Designing a minibinder against a bacterial LuxR-family regulator

The target is a bacterial regulatory protein of the LuxR family, and the sequence used here may be just one domain of it.

Target sequence: MKAPIAEFSRKYSLSKREQDVLTLLVSRIVNAEEISKRLGISQNTVRIHVKNINTKVGVRSKSEILSTFIGFLGTFYDIPQDLGSDLGIPLPPSARSGVDVVETN

The site centers on a target helix bearing Ser63, Leu66, Ser67, Ile70, Leu73 and Tyr77. A proline-rich stretch follows, with Ile79, Pro80, Pro90 and Pro93, while Met1, Val26, Arg28 and Val30 also line the site. The binder has 80 residues, arranged as two helices, a loop and an acidic third helix.

Starting design: SSRRAYLEYMIRYLERWAERLYRVLAAQGHHELVAQIRRLAPFVLELLRRQLRRAESGDDDGDEEEDEFELEEEEEEEEQ

Predicted starting complex, target first:
């Protein structure tokens, strides 16, 4: 999956280190301690990279980064996504907005 | 509540989308990519389901909990 990772990173303007983190996430390495060991950086720096990826992609968690990446594979391989919509699967609302749904007290 | 609904929605969306990816990419001859997605998608679904279980128990804070759920129960197949 190196090519789609590079294109996803280009689409969302991920830095080189953020792309390195994404590569590990796609390899199913999601623990910050393990990522820090593999990249030779602190766990706090890993958390900062994940936060920045979240912001650039518009999501709030590593599982959502990966969900967005799996969705992106359709764009990368020119797969019509409208067929998924026709199956009655609602698209996520504004996942990245961190919305206001808790507004009600 | 809204986080739970969002996570349920994402899980259902990803299940259907992964199934479509398997079929369409295999028909296009991308069999190795299908094999890679077949490893990744269930892993991501499990992460989402763990977040959903935390949200349903009312423990709040979905944005960091997936790091704490790196327990060995689910990691045994990740022998790289």
């Amino acid at each position: 999956m190196k090519a789609p990772i590079a294109e996803f990173s280009r689409k969302y303007s991920l830095s080189k280190r953020e792309q390195d983190v994404l590569t590990l996430l796609v390899s199913r390495i999601v623990n910050a301690e393990e990522i820090s060991k593999r990249l030779g950086i602190s766990q706090n720096t890993v958390r900062i990279h994940v936060k920045n990826i979240n912001t650039k992609v518009g999501v709030r968690s590593k599982s959502e980064i990966l969900s967005t990446f799996i969705g992106f594979l359709g764009t990368f391989y020119d797969i019509p996504q409208d067929l998924g919509s026709d199956l009655g699967i609602p698209l996520p609302p504004s996942a990245r907005s961190g919305v206001d749904v808790v507004e009600t007290n | 509540s809204s986080r739970r609904a969002y996570l349920e929605y994402m899980i259902r969306y990803l299940e259907r989308w992964a199934e479509r990816l398997y079929r369409v990419l295999a028909a296009q001859g991308h069999h190795e990519l299908v094999a890679q997605i077949r490893r990744l998608a269930p892993f991501v679904l499990e992460l989402l389901r763990r977040q959903l279980r935390r949200a349903e128990s009312g423990d709040d804070d979905g944005d960091e909990e997936e790091d704490e759920f790196e327990l060995e129960e689910e990691e045994e197949e990740e022998e790289q």

Every structure and binding outcome described here is a computational prediction, not a measurement. Each round makes a mutation in the parent sequence, meaning the best design so far, and compares the result with that parent.

What does I37R, in the binder's second helix, do? It is predicted to impair binding severely, and it is dropped. Ile37 rests against the target's Leu73, whereas the arginine variant cannot be placed on the target with any confidence, leaving no new contacts to interpret. A likely reason is that a long, charged side chain is costly to bury against a leucine.

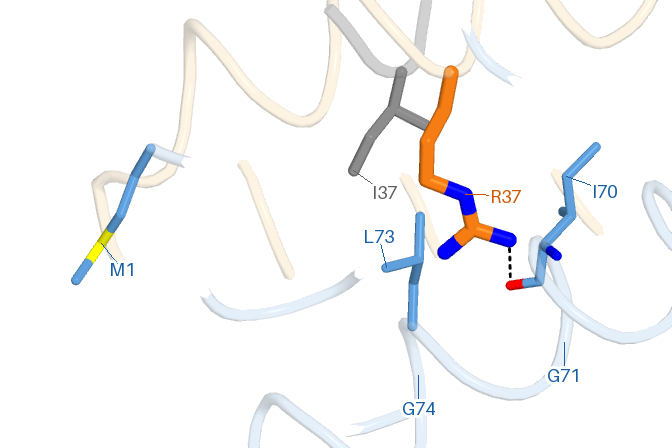
I37R is shown with the old side chain in gray, the new one in orange and target residues, including Ile70, Leu73 and Gly74, in blue. Dashes in these pictures mark polar contacts in a single prediction; the text follows the consensus of the predictions, so the two can differ.

How does L14G, in the first helix, fare? This variant is expected to be a weaker binder and is set aside. Leu14 lies against the target's Ile70, and glycine has no side chain to take its place. The binder shifts, and its Trp17 loses both a hydrogen bond to the backbone of target Ile70 and contact with target Gln81. Binder Tyr6 trades a hydrogen bond to target Glu64 for one to Ser67. The lost hydrophobic contact and glycine's tendency to loosen helices may both contribute.

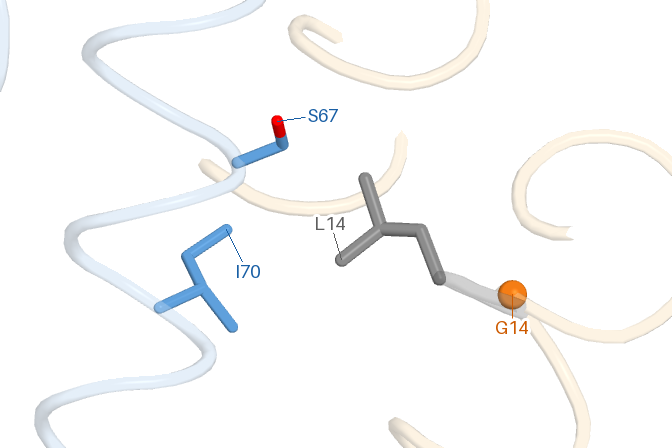
L14G is shown beside target Ser67 and Ile70.

What happens with W17F, also in the first helix? Predicted binding is about the same, so the parent sequence stays. Trp17 covers the target's Ile70, Gly71, Gly74 and Gln81 and donates a hydrogen bond to the Ile70 backbone. Phenylalanine cannot make that bond but covers the same residues, and binder Gln51 gains a hydrogen bond to target Ser61. The ring's fit over the flat patch left by the glycines may matter more than its hydrogen bond.

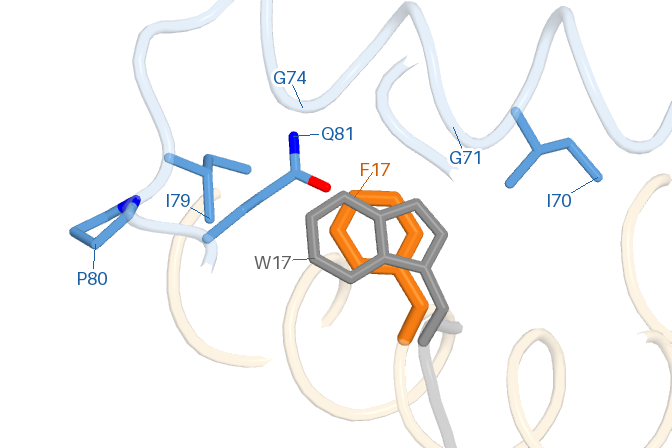
W17F is shown with target Ile70, Gly71, Gly74 and Gln81.

Does the neighboring mutation R16T make a difference? The calculation shows no real preference, and Arg16 is retained. The arginine only grazes the target's Leu87, and threonine only grazes Leu83, so there seems to be little to lose. The hydrogen bond from binder Gln51 to target Ser61 appears here too.

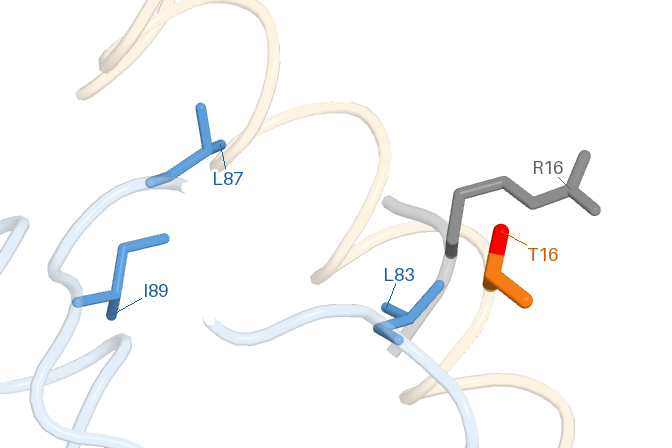
R16T is shown near target Leu83, Leu87 and Ile89.

What about R20Q, a turn further along? It is predicted to leave binding essentially unchanged and is not adopted. Arg20 hydrogen bonds to the backbone of target Pro80, while the shorter glutamine makes no lasting contact. Elsewhere, binder Glu68 pairs with target Lys62 and binder Leu71 meets target Val30. Either the lost bond is worth little or these gains offset it.

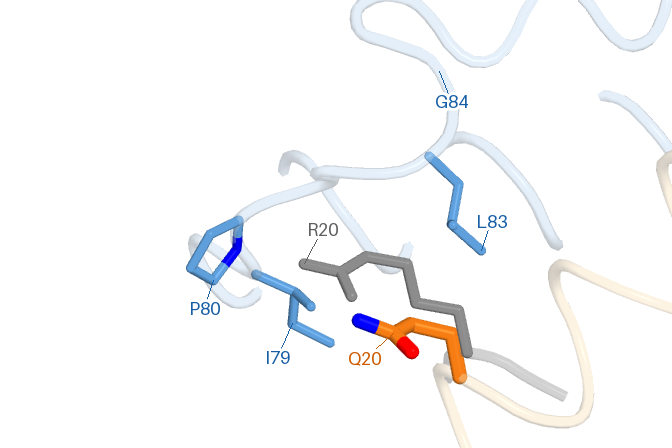
R20Q is shown with target Ile79, Pro80 and Leu83.

How does the second helix respond to V44Q? The mutation is predicted to diminish binding and is discarded. Val44 sits against the target's Leu66. Glutamine makes a wider set of contacts, hydrogen bonding to target Ser63 and Ser67 and to the Ser63 backbone while touching Leu66 and Ile70. However, the binder moves, and its Leu47 and Leu48 both come away from target Ser63. The longer, polar side chain probably disturbs a close fit between the helices, at a cost its hydrogen bonds do not repay.

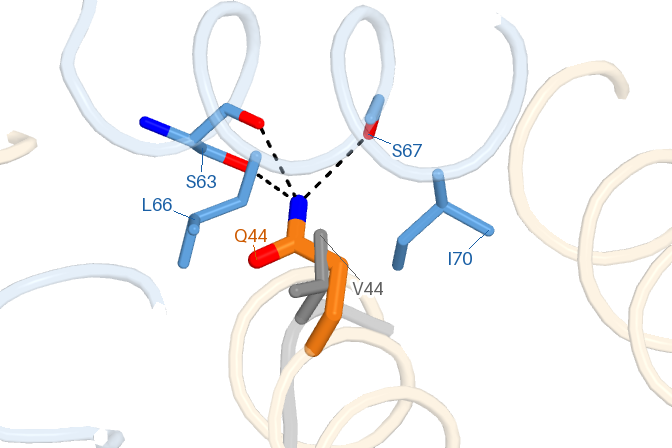
V44Q is shown with target Ser63, Leu66, Ser67 and Ile70.

What comes of Q28R, toward the end of the first helix? It is predicted to improve binding, and this variant becomes the parent sequence. Gln28 has no stable contact with the target, but arginine hydrogen bonds to the backbone of target Tyr77 and Asp78, where the target's helix gives way to a loop. Helix ends often leave carbonyl oxygens without partners, and arginine has the reach and the hydrogen bond donors to satisfy them. That plausibly explains the gain, especially as it comes at the rim, where a charge can stay partly in water.

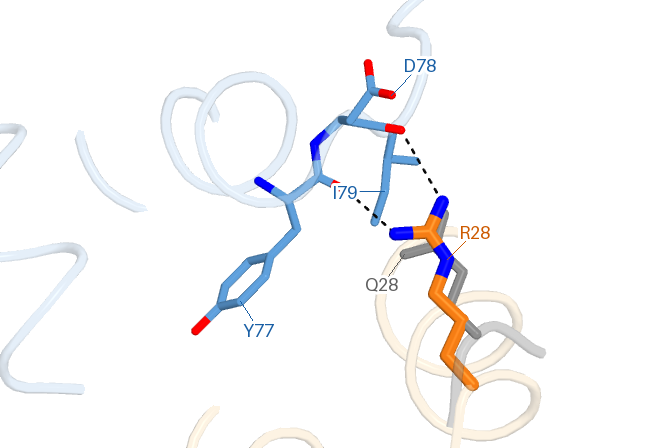
Q28R is shown with target Tyr77, Asp78 and Ile79.

With that arginine in place, what does R3I do at the other end of the helix? The calculation rates it about level with the parent sequence, which is kept. Arg3 forms a salt bridge with the target's Glu64 but also lies near the like-charged target Arg60. Isoleucine has neither interaction and only brushes target Ala95. Giving up an attraction and a repulsion together may leave the balance much as it was.

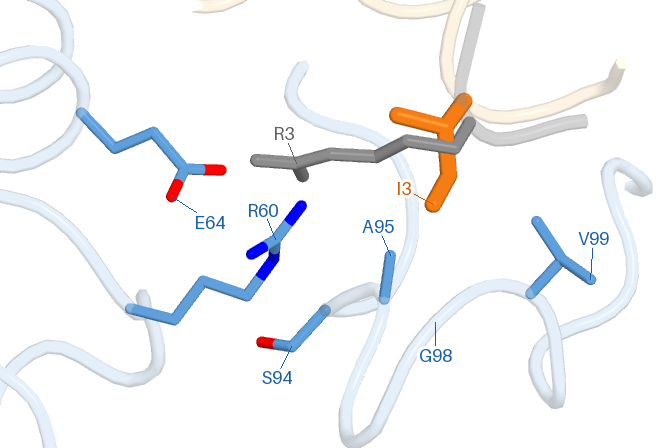
R3I is shown with target Arg60, Glu64 and Ala95.

Does reversing a charge in the third helix with E75K matter? No appreciable change in binding is predicted, and Glu75 stays. Neither the glutamate nor the lysine holds a contact with the target, which probably explains why the sign of the charge counts for so little. Far from the mutation, binder Tyr9 picks up contact with target Pro92.

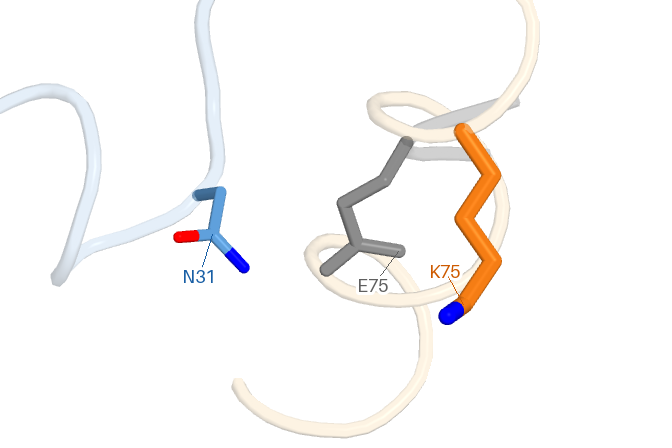
E75K is shown near target Asn31.

What is the effect of E72D, in the same helix? The variant is expected to bind about as well as the parent sequence and does not replace it. Aspartate keeps the negative charge on a side chain one carbon shorter. Neither residue engages the target in a lasting way, so the difference in reach has no evident consequence.

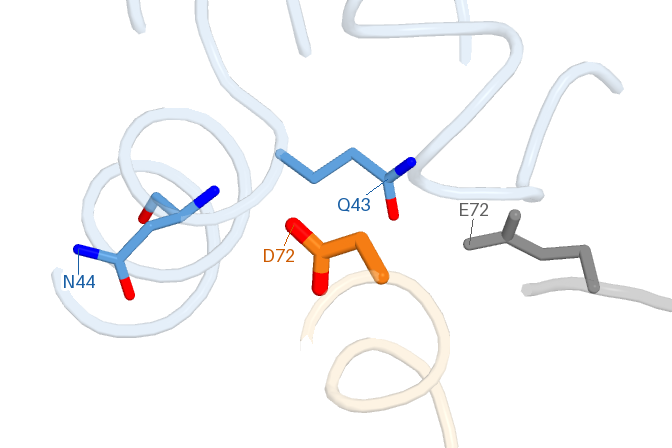
E72D is shown near target Gln43 and Asn44, with the old binder laid onto the new pose.

Back in the first helix, how does R16L compare? Predicted binding hardly moves, and the mutation is left behind. In the current parent sequence, Arg16 leans on the target's Leu83, while leucine leans on Leu87 instead. One contact with a target leucine is exchanged for another. Taken with the threonine result, this suggests a peripheral position that accepts charged, polar and hydrophobic side chains alike.

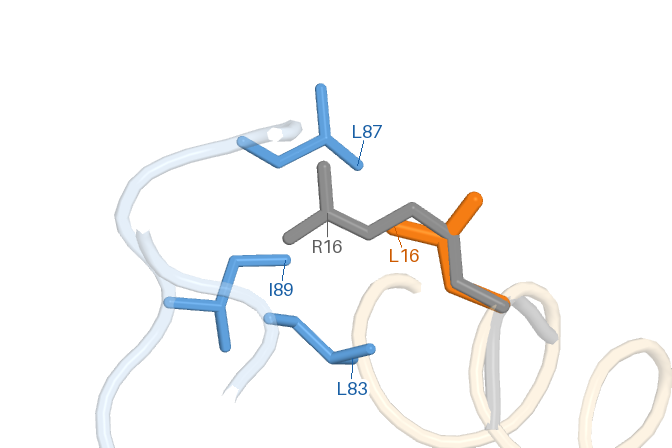
R16L is shown with target Leu83, Leu87 and Ile89.

What does D67E bring to the third helix? It is neither favored nor disfavored by the calculation, so Asp67 remains. The aspartate makes only glancing contact with the target's Lys62, and the longer glutamate settles on no partner at all. Binder Tyr13 gains contact with target Pro90, but without a noticeable predicted benefit. An acid near a lysine does not necessarily form a useful salt bridge.

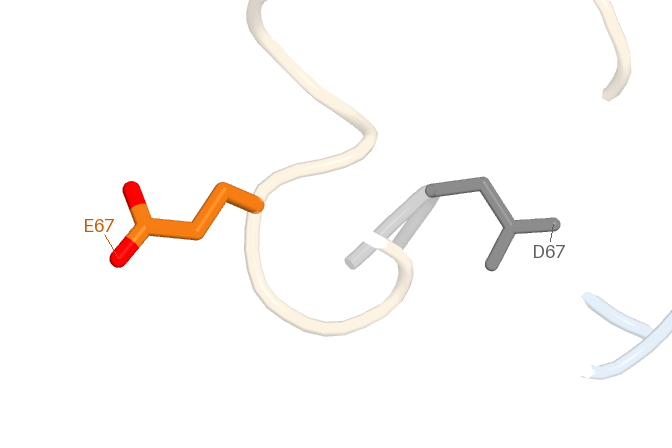
D67E is shown with the old binder laid onto the new pose and no target residue close enough to draw.

And E74F, which puts an aromatic ring on that helix? Binding is predicted to stay much the same, and the parent sequence is unchanged. Glu74 just skims the target's Val30, and phenylalanine finds no consistent contact there or elsewhere. Binder Tyr9 does come to rest on target Leu91. A large hydrophobic side chain presumably helps only when it is held against a matching surface.

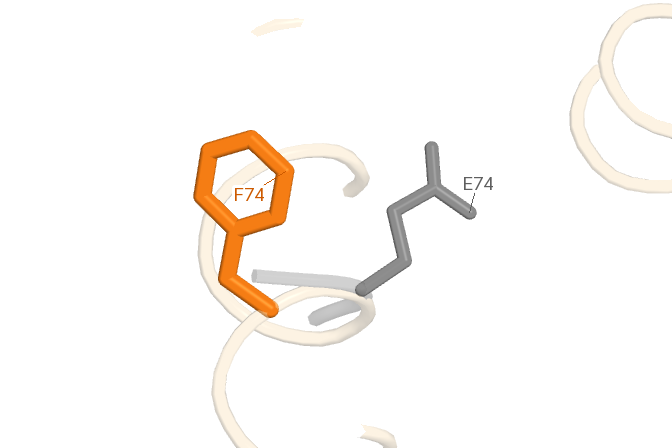
E74F is shown with the old binder laid onto the new pose, without any target residue in drawing range.

How does E68L, also in the third helix, turn out? This design is expected to be a comparable binder and is not carried forward. Glu68 has no regular partner in the parent sequence, whereas leucine lies against the target's Lys51. The carbon chain of a lysine can support a hydrophobic contact, but it is flexible and usually exposed, which may be why the added contact yields so little.

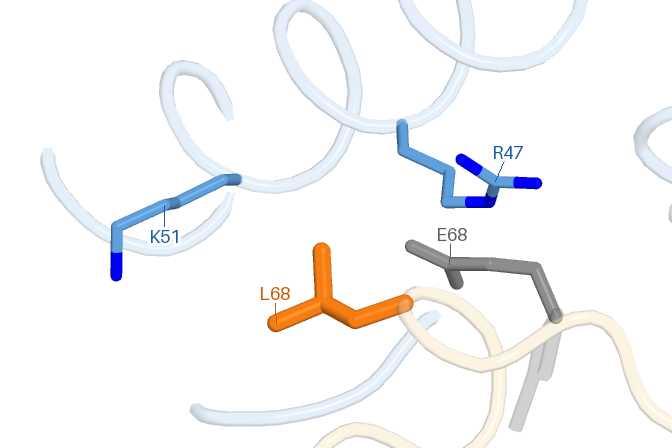
E68L is shown with target Arg47 and Lys51, the old binder having been laid onto the new pose.

What follows from E75N? The prediction is again for similar binding, and the glutamate is kept. Like glutamate and lysine before it, the neutral asparagine stays free of any persistent contact with the target. The binder's placement shifts, which the contacts at this position do not explain. Negative, positive and neutral side chains all appear acceptable here.

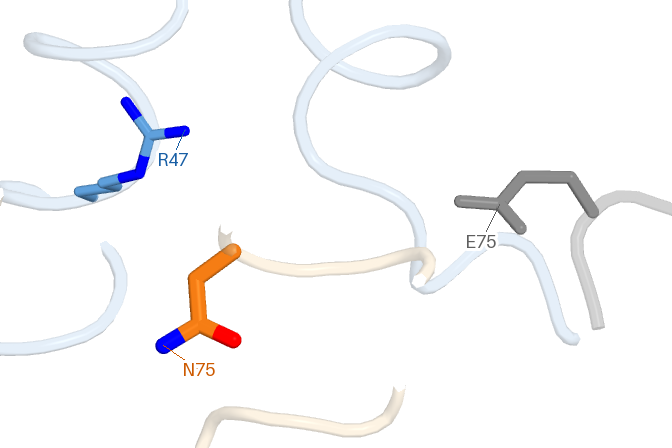
E75N is shown near target Arg47, with the old binder laid onto the new pose.

What does L71R do in the third helix? It has no clear effect on predicted binding and is passed over. Leu71 has only a faint contact with the target's Asn31, and arginine keeps none, although binder Asp67 gains a salt bridge with target Arg47. Compare I37R, which also swaps a hydrophobic residue for arginine. The likely difference is that position 37 sits within the interface, while a charge at position 71 can remain in water.

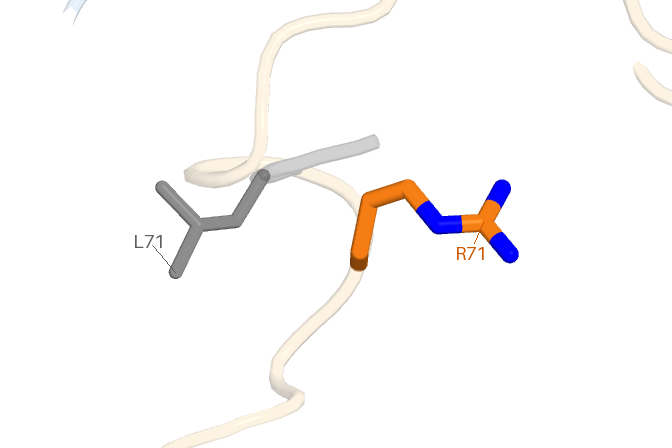
L71R is shown with the old binder laid onto the new pose and no target residue near enough to appear.

Does removing a charge with E72Q alter anything? The calculation puts it on a par with the parent sequence, which stands. Glutamine, like glutamate and aspartate at this position, forms no enduring contact with the target. The differences lie in the first helix, where binder Met10 meets target Glu64, binder Tyr13 meets target Pro90 and binder Arg20 loses touch with target Ile79. Together they seem to amount to little.

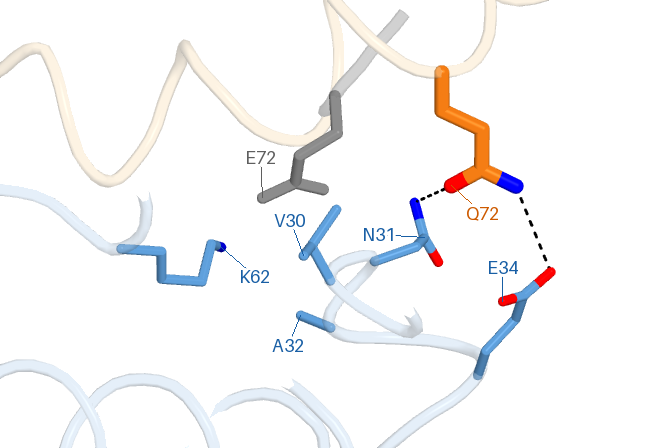
E72Q is shown with target Val30, Asn31, Glu34 and Lys62.

What is the result of Y13W, in the first helix? It is predicted to boost binding, and it joins Q28R in a new parent sequence. Tyr13 hydrogen bonds to the target's Gln81. Tryptophan gives up that bond and, as the binder shifts, lies against target Gly71 and Pro93. Glycine leaves room for a broad ring to approach the helix, and proline stacks well against aromatic faces. The larger ring probably gains more by spanning these surfaces than the tyrosine did from its hydrogen bond, though the change in placement may contribute as well.

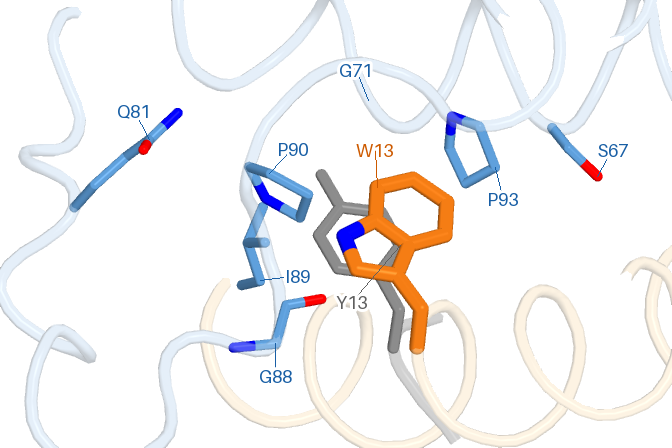
Y13W is shown with target Gly71, Gln81, Pro90 and Pro93.

How does D59E, in the binder's loop, fare against this parent? Binding is expected to be much the same, so Asp59 is retained. Neither acid maintains a contact with the target, and the charge is conserved. The binder's position changes, but nothing in the contacts of residue 59 accounts for that.

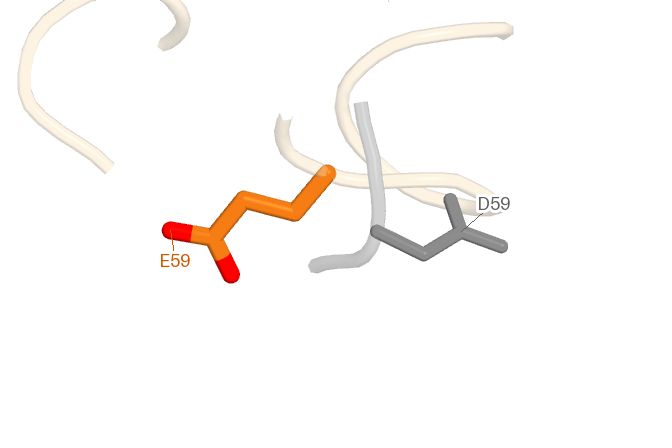
D59E is shown with no target residue close enough to be drawn.

The best design overall is the starting sequence with Y13W and Q28R. It is expected to be a much stronger binder than the start, and its interface is predicted with confidence.

Final design: SSRRAYLEYMIRWLERWAERLYRVLAARGHHELVAQIRRLAPFVLELLRRQLRRAESGDDDGDEEEDEFELEEEEEEEEQ

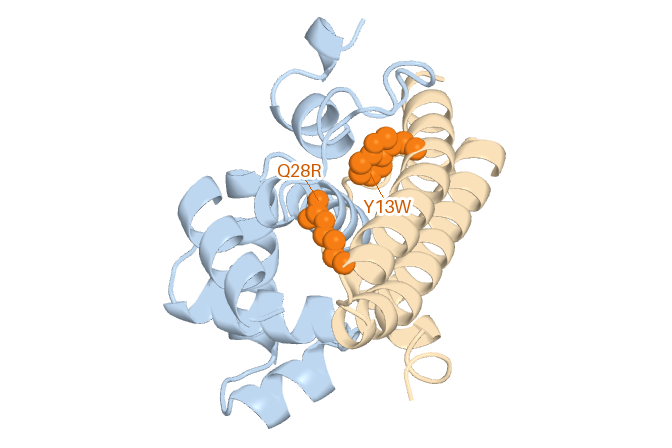
The whole final complex is shown with the target in pale blue, the binder in pale orange and the side chains that differ from the start as orange spheres.

For this target, the predictions favor a hydrophobic face formed by the binder's first two helices. Binder Leu14 covers target Ile70, binder Ile37 meets target Leu73, and binder Val44 fits against target Ser63, Leu66, Ser67 and Ile70. These positions appear to need nonpolar side chains of modest size. Binder Leu21, Leu25, Leu33 and Leu40 extend that face in the model, although they are untested. Aromatic rings suit the target's glycines, with tryptophan preferred to tyrosine at binder position 13, against target Gly71 and Pro93, and either tryptophan or phenylalanine at position 17, over target Gly71 and Gly74. At the rim, the predictions favor arginine at binder position 28, reaching the backbone of target Tyr77 and Asp78.

The calculations disfavor arginine at binder position 37 above all, and also glycine at 14 and glutamine at 44, despite the hydrogen bonds that glutamine adds. Binder positions 3, 16, 20 and 59 and the third helix tolerate the mutations tried but offer no predicted gain. What the predictions favor is an intact hydrophobic center, broad rings over the target's glycines, and a long hydrogen bond donor at the edge.